User: My target is Enhancer of rudimentary homolog from Spirotrichea, possibly a single domain of it, and my binder is a nanobody. What is the site like?

Target sequence: MSATASTHTVVLLQFTEDENSRTYLDFDSINDALDGICQIYEQKLKVVNQDAQAITYDLCDLINYLDSIRDLSCLTYNDIQKTYIPHGRDWVKSKIYMSLKKQAK

Starting nanobody: QVQLQESGGGLVQAGGSLRLSCAASGSVSNINVMGWYRQAPGKQRELVAVISGILPFYADSVKGRFTISRDNAKNTVYLQMDSLRPEDTAVYYCNARESLFSPEEYWGQGTQVTVSS

In silico complex, binder last:
């Protein structure tokens, strides 16, 4: 088991200007949280595209969706310091780019 | 372990079409992300298309011309390549992962696509 697989991660969201669109999700790992954010986008596409007709989407569409969310933050638990480290949407985008383009560093 | 076998490559004239297939076998029950990368001579391997669940992701250079799809019952991913151009000439590699952010991944041996003018 890798050390990063067990990092508790909280995703804080406000989808629109409406305060009632605030919510949070929590996950057992960073990777699960990032997958969860991508699943939110997938669920939105299912609602918009209930037809089985193919619609071409690309990375730019996902990135634009993430930018449309009023507030998006990820809090990752640091077990050494016993505190949560905040990350903004640019961190999420960077993780997605690295995963899709295989720009591993 | 997961093994990936590509097929469908070949020689085609510009403007033509090809359909690549990649069948996954072995311990495939946890494979949720499959895709295609390509490498032309003297260049780095680059993203072509990836499908995660129902979400396709395309490189800008192929958007509108290529379509990725997946048959989960067969654990097979397809790449429909239309309006092919000479710059699409490359070895196309299949890639598979458990999830978009999983560190463990599998690669095929590649299939050659050659687009002549």
């Amino acid at each position: 088991m890798s050390a990063t697989a067990s990092t508790h991660t909280v995703v804080l969201l406000q989808f629109t200007e409406d305060e009632n669109s605030r919510t949070y999700l929590d996950f057992d790992s960073i990777n699960d949280a990032l997958d969860g954010i991508c699943q939110i986008y997938e669920q939105k596409l299912k609602v918009v595209n209930q037809d089985a007709q193919a619609i071409t989407y690309d990375l730019c569409d996902l990135i634009n969706y993430l930018d449309s969310i009023r507030d998006l933050s990820c809090l990752t638990y640091n077990d050494i310091q016993k505190t949560y480290i905040p990350h903004g949407r640019d961190w999420v985008k960077s993780k997605i780019y690295m995963s899709l383009k295989k720009q591993a560093k | 372990q997961v093994q990936l076998q590509e097929s469908g490559g070949g020689l085609v004239q510009a403007g033509g079409s090809l359909r690549l297939s990649c069948a996954a076998s072995g311990s495939v029950s946890n494979i949720n992300v499959m895709g295609w990368y390509r490498q032309a001579p003297g260049k780095q391997r680059e993203l072509v298309a990836v499908i995660s669940g129902i979400l396709p992701f395309y490189a800008d250079s192929v958007k509108g011309r290529f379509t990725i799809s997946r048959d989960n019952a067969k654990n097979t991913v397809y790449l429909q390549m239309d309006s092919l151009r000479p710059e699409d000439t490359a070895v196309y590699y299949c890639n598979a992962r458990e999830s978009l952010f999983s560190p463990e991944e599998y690669w095929g041996q590649g299939t050659q696509v050659t687009v002549s003018s």

Reply: The site combines helices, a short strand and nearby loops, with both charged and hydrophobic residues. Every structure and outcome here is a computational prediction, not a laboratory measurement. Numbering runs sequentially along each chain, without an antibody scheme.

User: The first step is L55F/L100D. Binder Leu55, in CDR2, rests against target Glu42 and Leu45. Binder Leu100, in CDR3, touches target Cys38 and Leu100, and its backbone hydrogen-bonds to target Ser99. Do these swaps improve binding?

Reply: No, predicted binding is worse, and the starting design stays the current lead. The variant has no reliable placement. Putting a charge against a hydrophobic patch may be costly, but neither swap is isolated.

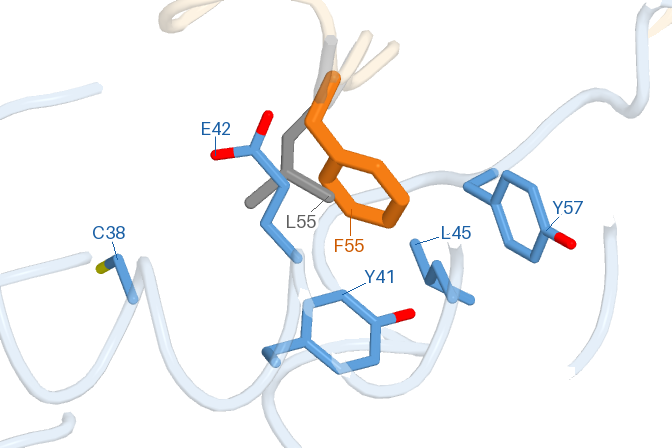
L55F, overlaid on the earlier design's pose, with the old side chain gray, the new one orange, and target Cys38, Tyr41, Glu42, Leu45 and Tyr57 blue. Here and below, any dashes link polar atoms that lie close in one sampled model; some don't hold up in repeat predictions, and the text doesn't count them.

User: Binder Asn30, in CDR1, has no consistent target contact. My colleague thinks N30G weakens binding. Is that true?

Reply: No, predicted binding is comparable, and the swap is not kept. Gly30 finds no steady partner either, which probably explains the indifference.

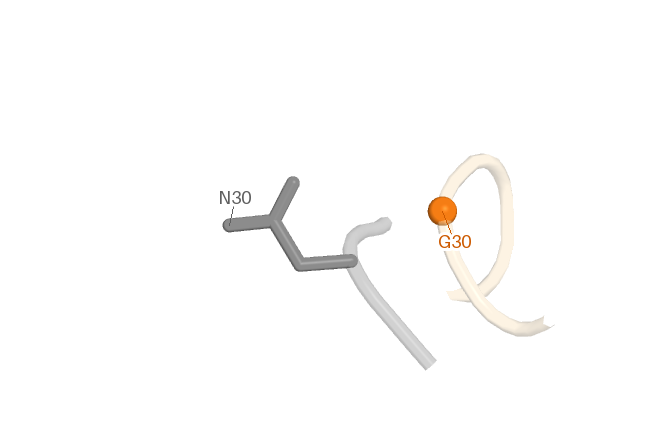
N30G, with no target residue near enough to draw.

User: Binder Pro56 grazes target Tyr57, and binder Glu105 forms a salt bridge with target Lys102. Is P56L/E105N enhancing, neutral or detrimental?

Reply: Enhancing, by prediction, so this becomes the current lead. Leu56 lies against target Thr56 and shares a backbone hydrogen bond with target Tyr57, while Asn105 trades the salt bridge for contact with target Ala104. Proline lacks an amide hydrogen and restricts the backbone, so removing it plausibly helps strand pairing, though either swap could contribute.

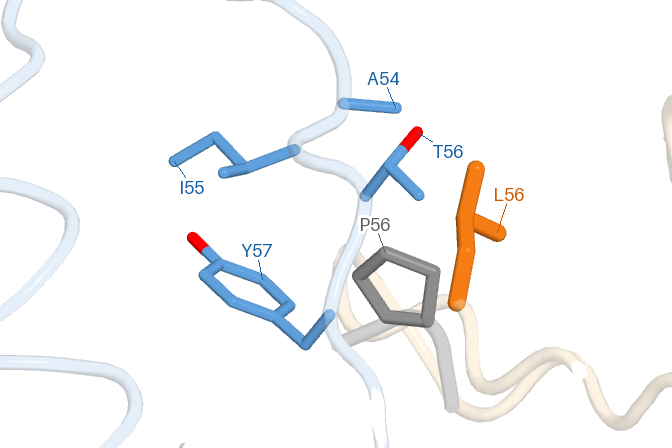
P56L beside target Ala54, Ile55, Thr56 and Tyr57.

User: L56A/P103E replaces that strand-pairing leucine and binder Pro103, which brushes target Asn31. Does it bind better?

Reply: No, it is predicted to bind about the same, and the current lead stands. Ala56 keeps both the packing and the backbone bond, while Glu103 only skims the target. This suggests that backbone matters more than side-chain size at binder position 56.

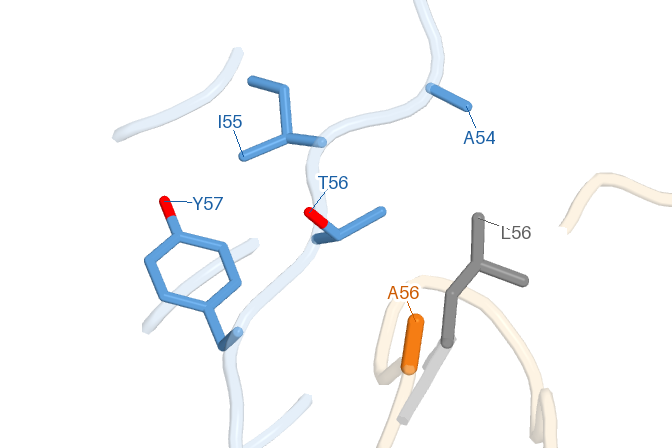
L56A beside target Ala54, Ile55, Thr56 and Tyr57.

User: Binder Ser102 has no lasting target contact. Is my colleague right to expect poorer binding from S102L?

Reply: Yes, predicted binding is poorer, so the swap is dropped. No dependable pose emerges, and the contacts do not explain the loss.

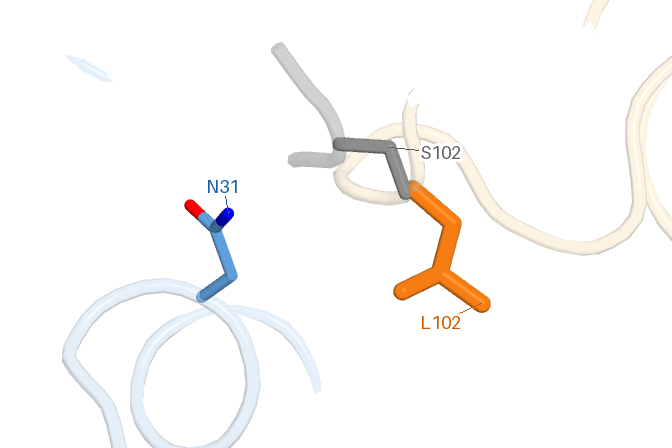
S102L near target Asn31.

User: Binder Leu55 now only brushes target Cys38, Leu45 and Tyr57, while binder Ser99 hydrogen-bonds to target Asp35. How would you classify L55N/S99Y?

Reply: Strongly detrimental to predicted affinity, and not kept. The binder cannot be placed with confidence. Polar asparagine may suit those mostly hydrophobic neighbors poorly, and tyrosine may disturb the bond to Asp35, but the effects are entangled.

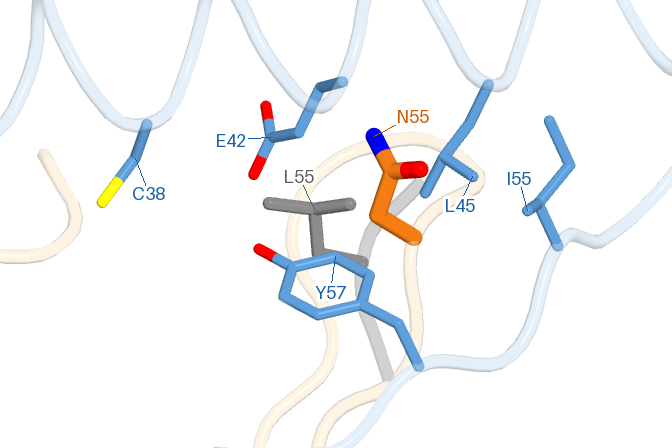
L55N among target Cys38, Glu42, Leu45, Ile55 and Tyr57.

User: S99L/F101W replaces the same serine and binder Phe101, which nestles among target Asn31, Leu34, Asp35, Lys95, Ile96 and Ser99. Does binding improve?

Reply: No, it is predicted to be far worse, and the current lead stays. With no trustworthy pose, I can only infer that tryptophan may overfill a snug pocket, while leucine cannot supply serine's side-chain hydrogen bond.

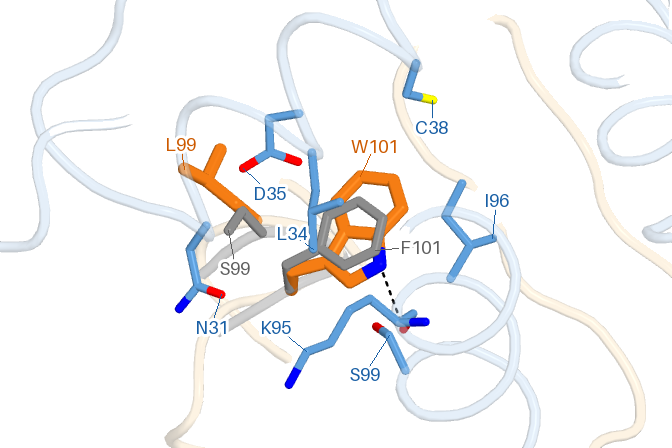
S99L/F101W with target Asn31, Leu34, Asp35, Cys38, Lys95, Ile96 and Ser99.

User: R97L/S99Y changes binder Arg97, in faint contact with target Ser99, and again the serine bonded to target Asp35. My colleague expects weaker binding. Do you agree?

Reply: No, modelled binding is comparable, and neither swap is adopted. Leu97 grazes target Lys102, Tyr99 grazes target Asp35, and binder Ile54 gains a backbone bond with target Ile55. Tyrosine is tolerated here, which casts suspicion on L55N in the earlier pair, although R97L could be compensating.

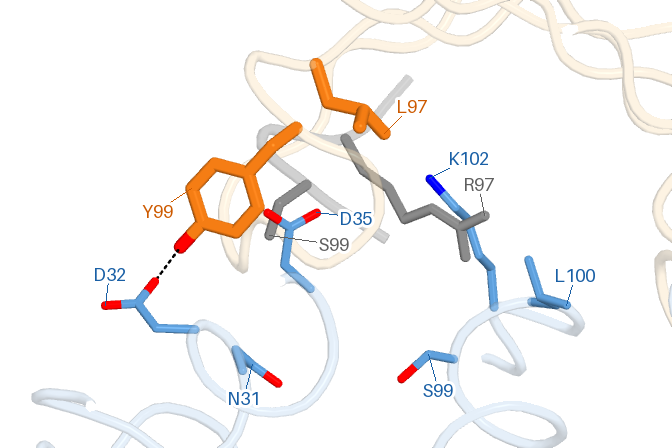
R97L/S99Y with target Asn31, Asp32, Asp35, Ser99, Leu100 and Lys102.

User: L55E alone alters the binder leucine that lightly touches target Cys38, Leu45 and Tyr57. Enhancing, neutral or detrimental?

Reply: Detrimental in the prediction, so it is discarded. The pose is uncertain, but a carboxylate probably fits badly among hydrophobic groups and may be repelled by target Glu42.

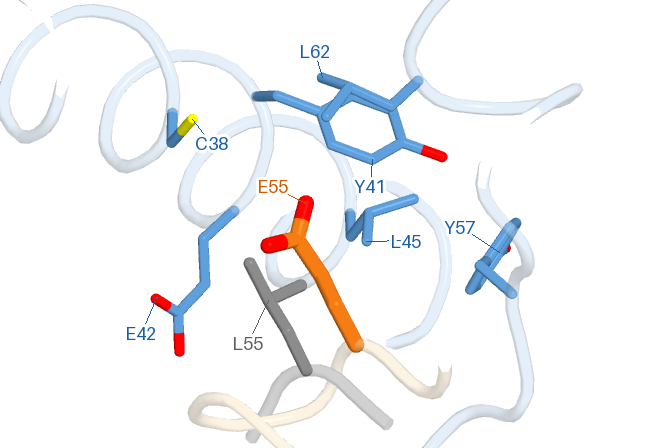
L55E among target Cys38, Tyr41, Glu42, Leu45, Tyr57 and Leu62.

User: L55R/F101Y changes that leucine and the binder phenylalanine seated by target Leu34 and Ile96. Is binding any stronger?

Reply: No, predicted binding is far weaker, and the pair is set aside. No convincing pose results. Arginine's charge and tyrosine's hydroxyl could each be costly to bury, and I cannot apportion the loss.

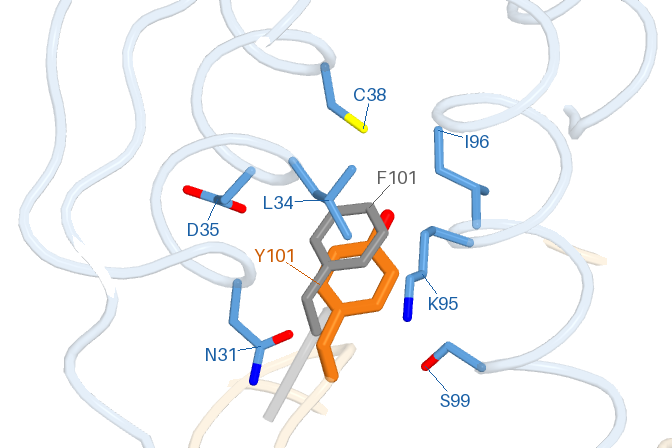
F101Y with target Asn31, Leu34, Asp35, Cys38, Lys95, Ile96 and Ser99.

User: L55F/F57L changes the loosely engaged binder Leu55 and binder Phe57, which leans on target Leu62 and Leu100. My colleague suspects it binds more poorly. Does it?

Reply: No, it is predicted to bind far more strongly and becomes the current lead. Phe55 meets target Glu42, Leu45, Lys46, Ile55 and Tyr57, and Leu57 lies along target Tyr57 and Asp58. Binder Ile54 also gains a backbone bond with target Ile55. Together the swaps may seat CDR2 better along the strand. L55F also appeared in the first step, so L100D looks the likelier culprit there, though the background differed.

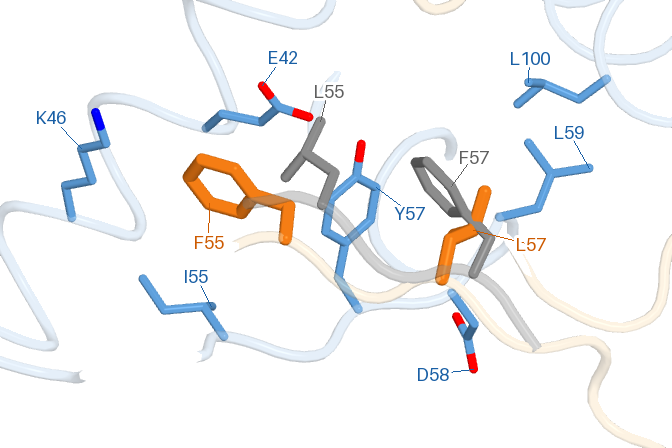
L55F/F57L with target Glu42, Lys46, Ile55, Tyr57, Asp58, Leu59 and Leu100.

User: Binder Ser52, in CDR2, has no regular partner on the target. How would you class S52R?

Reply: Enhancing for predicted affinity, and it joins the current lead. Arg52 forms salt bridges with target Asp35 and Glu42 and touches target Gln39. Its long, positive side chain reaches an acidic helix face, apparently outweighing the hydrogen bonds to Asp35 that binder Ser99 and Phe101 lose.

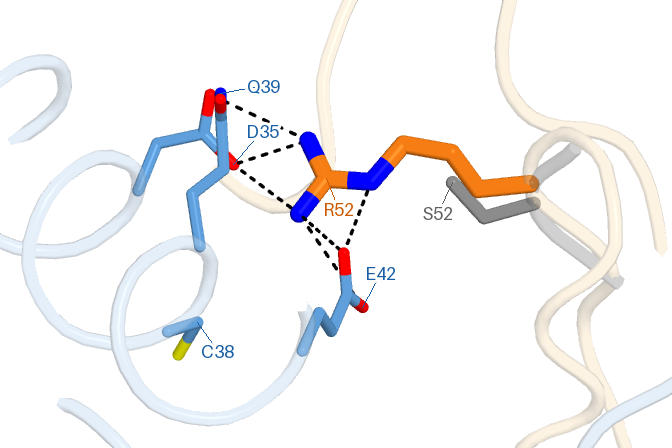
S52R with target Asp35, Cys38, Gln39 and Glu42.

User: Binder Ser99 now only skims target Asp35, and binder Asn105 has no stable contact. Does S99N/N105Q bind better?

Reply: Yes, predicted binding is better, and both swaps carry forward. Asn99 rests against target Asp35, and Gln105 hydrogen-bonds to target Gln103. Binder Tyr37 also shifts its hydrogen bond from the backbone of target Leu100 to Gln103. Extra reach may help, though neither swap can take sole credit.

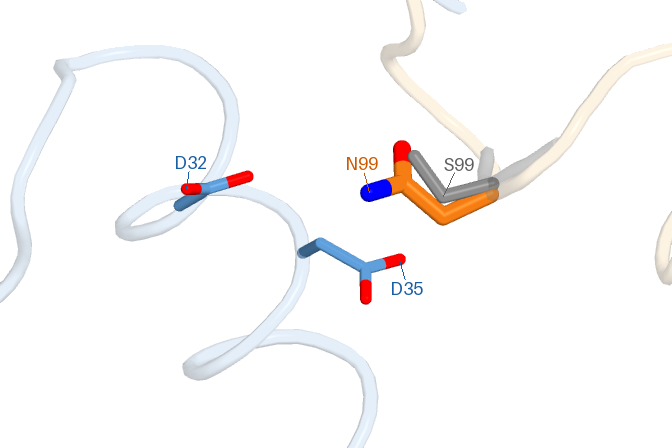
S99N near target Asp32 and Asp35.

User: Binder Leu57 lines target Tyr57, Asp58 and Leu59. Binder Leu100 touches target Cys38 and Leu100, with a backbone bond to target Asp35. Is L57T/L100Y weaker, as my colleague believes?

Reply: Yes, predicted binding is weaker, so both leucines stay. Thr57 hydrogen-bonds to the backbone of target Tyr57, and Tyr100 adds bonds to target Glu42 and Ser99. However, binder positions 47 and 57 lose contact with target Leu59, and binder Tyr58 loses its backbone bond with target Tyr57. The new polar contacts may not repay the disturbed packing and pairing.

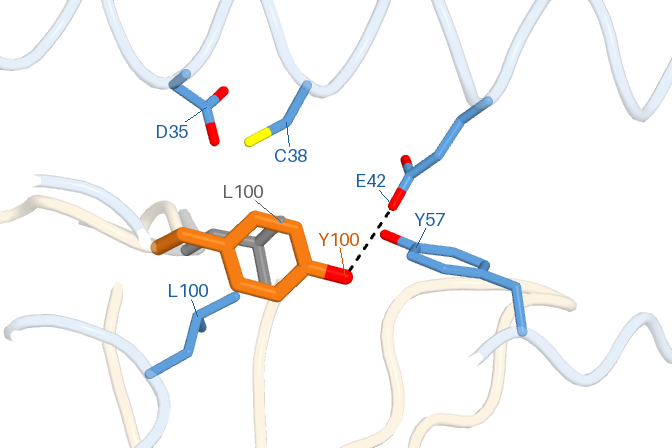
L100Y with target Asp35, Cys38, Glu42, Tyr57 and Leu100.

User: Binder Asn99 touches target Asp35, while binder Phe101 fills its pocket and bonds through its backbone to target Asn31. Which category fits N99I/F101H?

Reply: Detrimental, as computed, and the current lead holds. Ile99 still touches Asp35. His101 keeps the pocket contacts and hydrogen-bonds to target Ser99, but loses the bond to Asn31. Histidine may be too polar for the pocket, or isoleucine a poor neighbor for aspartate.

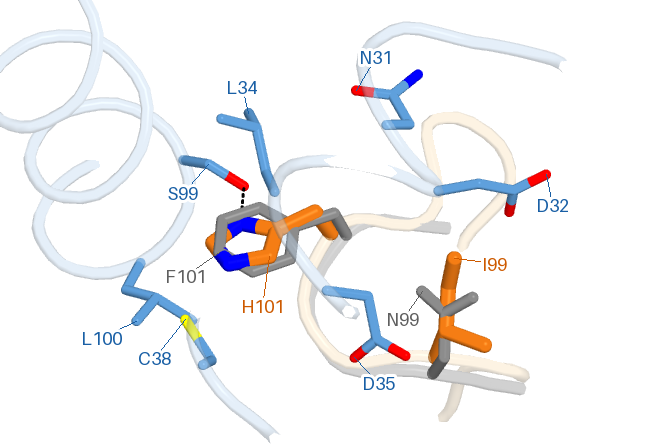
N99I/F101H with target Asn31, Asp32, Leu34, Asp35, Cys38, Ser99 and Leu100.

User: Binder Phe55 now contacts target Glu42, Ile55 and Tyr57, and binder Asn99 sits against target Asp35. Does F55L/N99S improve binding?

Reply: No, predicted binding is about the same, so nothing changes. Leu55 covers the same residues plus target Leu45 and Lys46, while the restored serine only brushes Asp35. Neither Phe55 nor Asn99 seems essential here, hinting that F57L and N105Q mattered in their respective pairs.

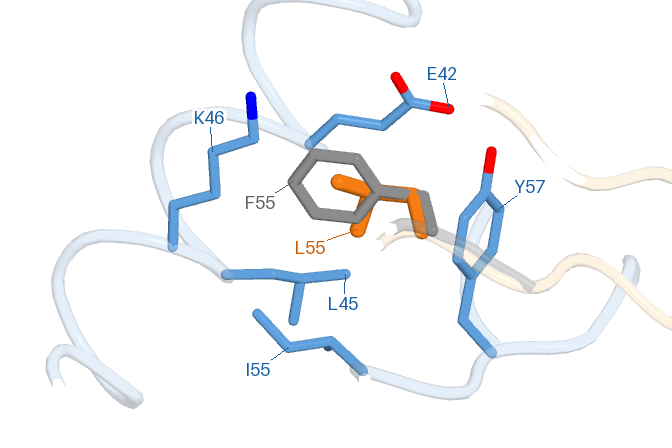
F55L with target Glu42, Leu45, Lys46, Ile55 and Tyr57.

User: Which design is best overall?

Reply: The one carrying S52R/L55F/P56L/F57L/S99N/E105Q. It is predicted to bind far better than the start, with a confidently modelled interface.

Final sequence: QVQLQESGGGLVQAGGSLRLSCAASGSVSNINVMGWYRQAPGKQRELVAVIRGIFLLYADSVKGRFTISRDNAKNTVYLQMDSLRPEDTAVYYCNARENLFSPEQYWGQGTQVTVSS

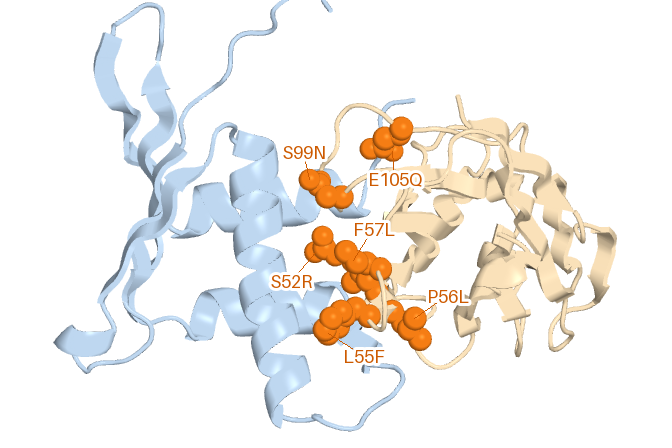
The whole final complex, with the target pale blue, the binder pale orange and side chains that differ from the start as orange spheres.

User: What does this target want from a binder?

Reply: The predictions favor a CDR2 that pairs its backbone with the target from Ile55 to Leu59, using binder positions 54, 56 and 58. Leucine or alanine serves at 56, where proline seems less suitable, with phenylalanine or leucine at 55 and leucine at 57. Arginine at binder position 52, facing target Asp35 and Glu42, is the one gain traced to a single swap.

In CDR3, they favor binder Leu100 and Phe101 against the target's helices, and glutamine at 105 reaching target Gln103. Binder position 99 accepts asparagine or serine. The framework adds support, with Tyr37 bonding to target Gln103 and Lys63 forming salt bridges with target Asp58 and Asp61.

On the binder, the predictions argue against glutamate at 55 and leucine at 102. They also disfavor asparagine or arginine at 55, threonine at 57, aspartate or tyrosine at 100, and tryptophan, tyrosine or histidine at 101, although those warnings rest on paired swaps.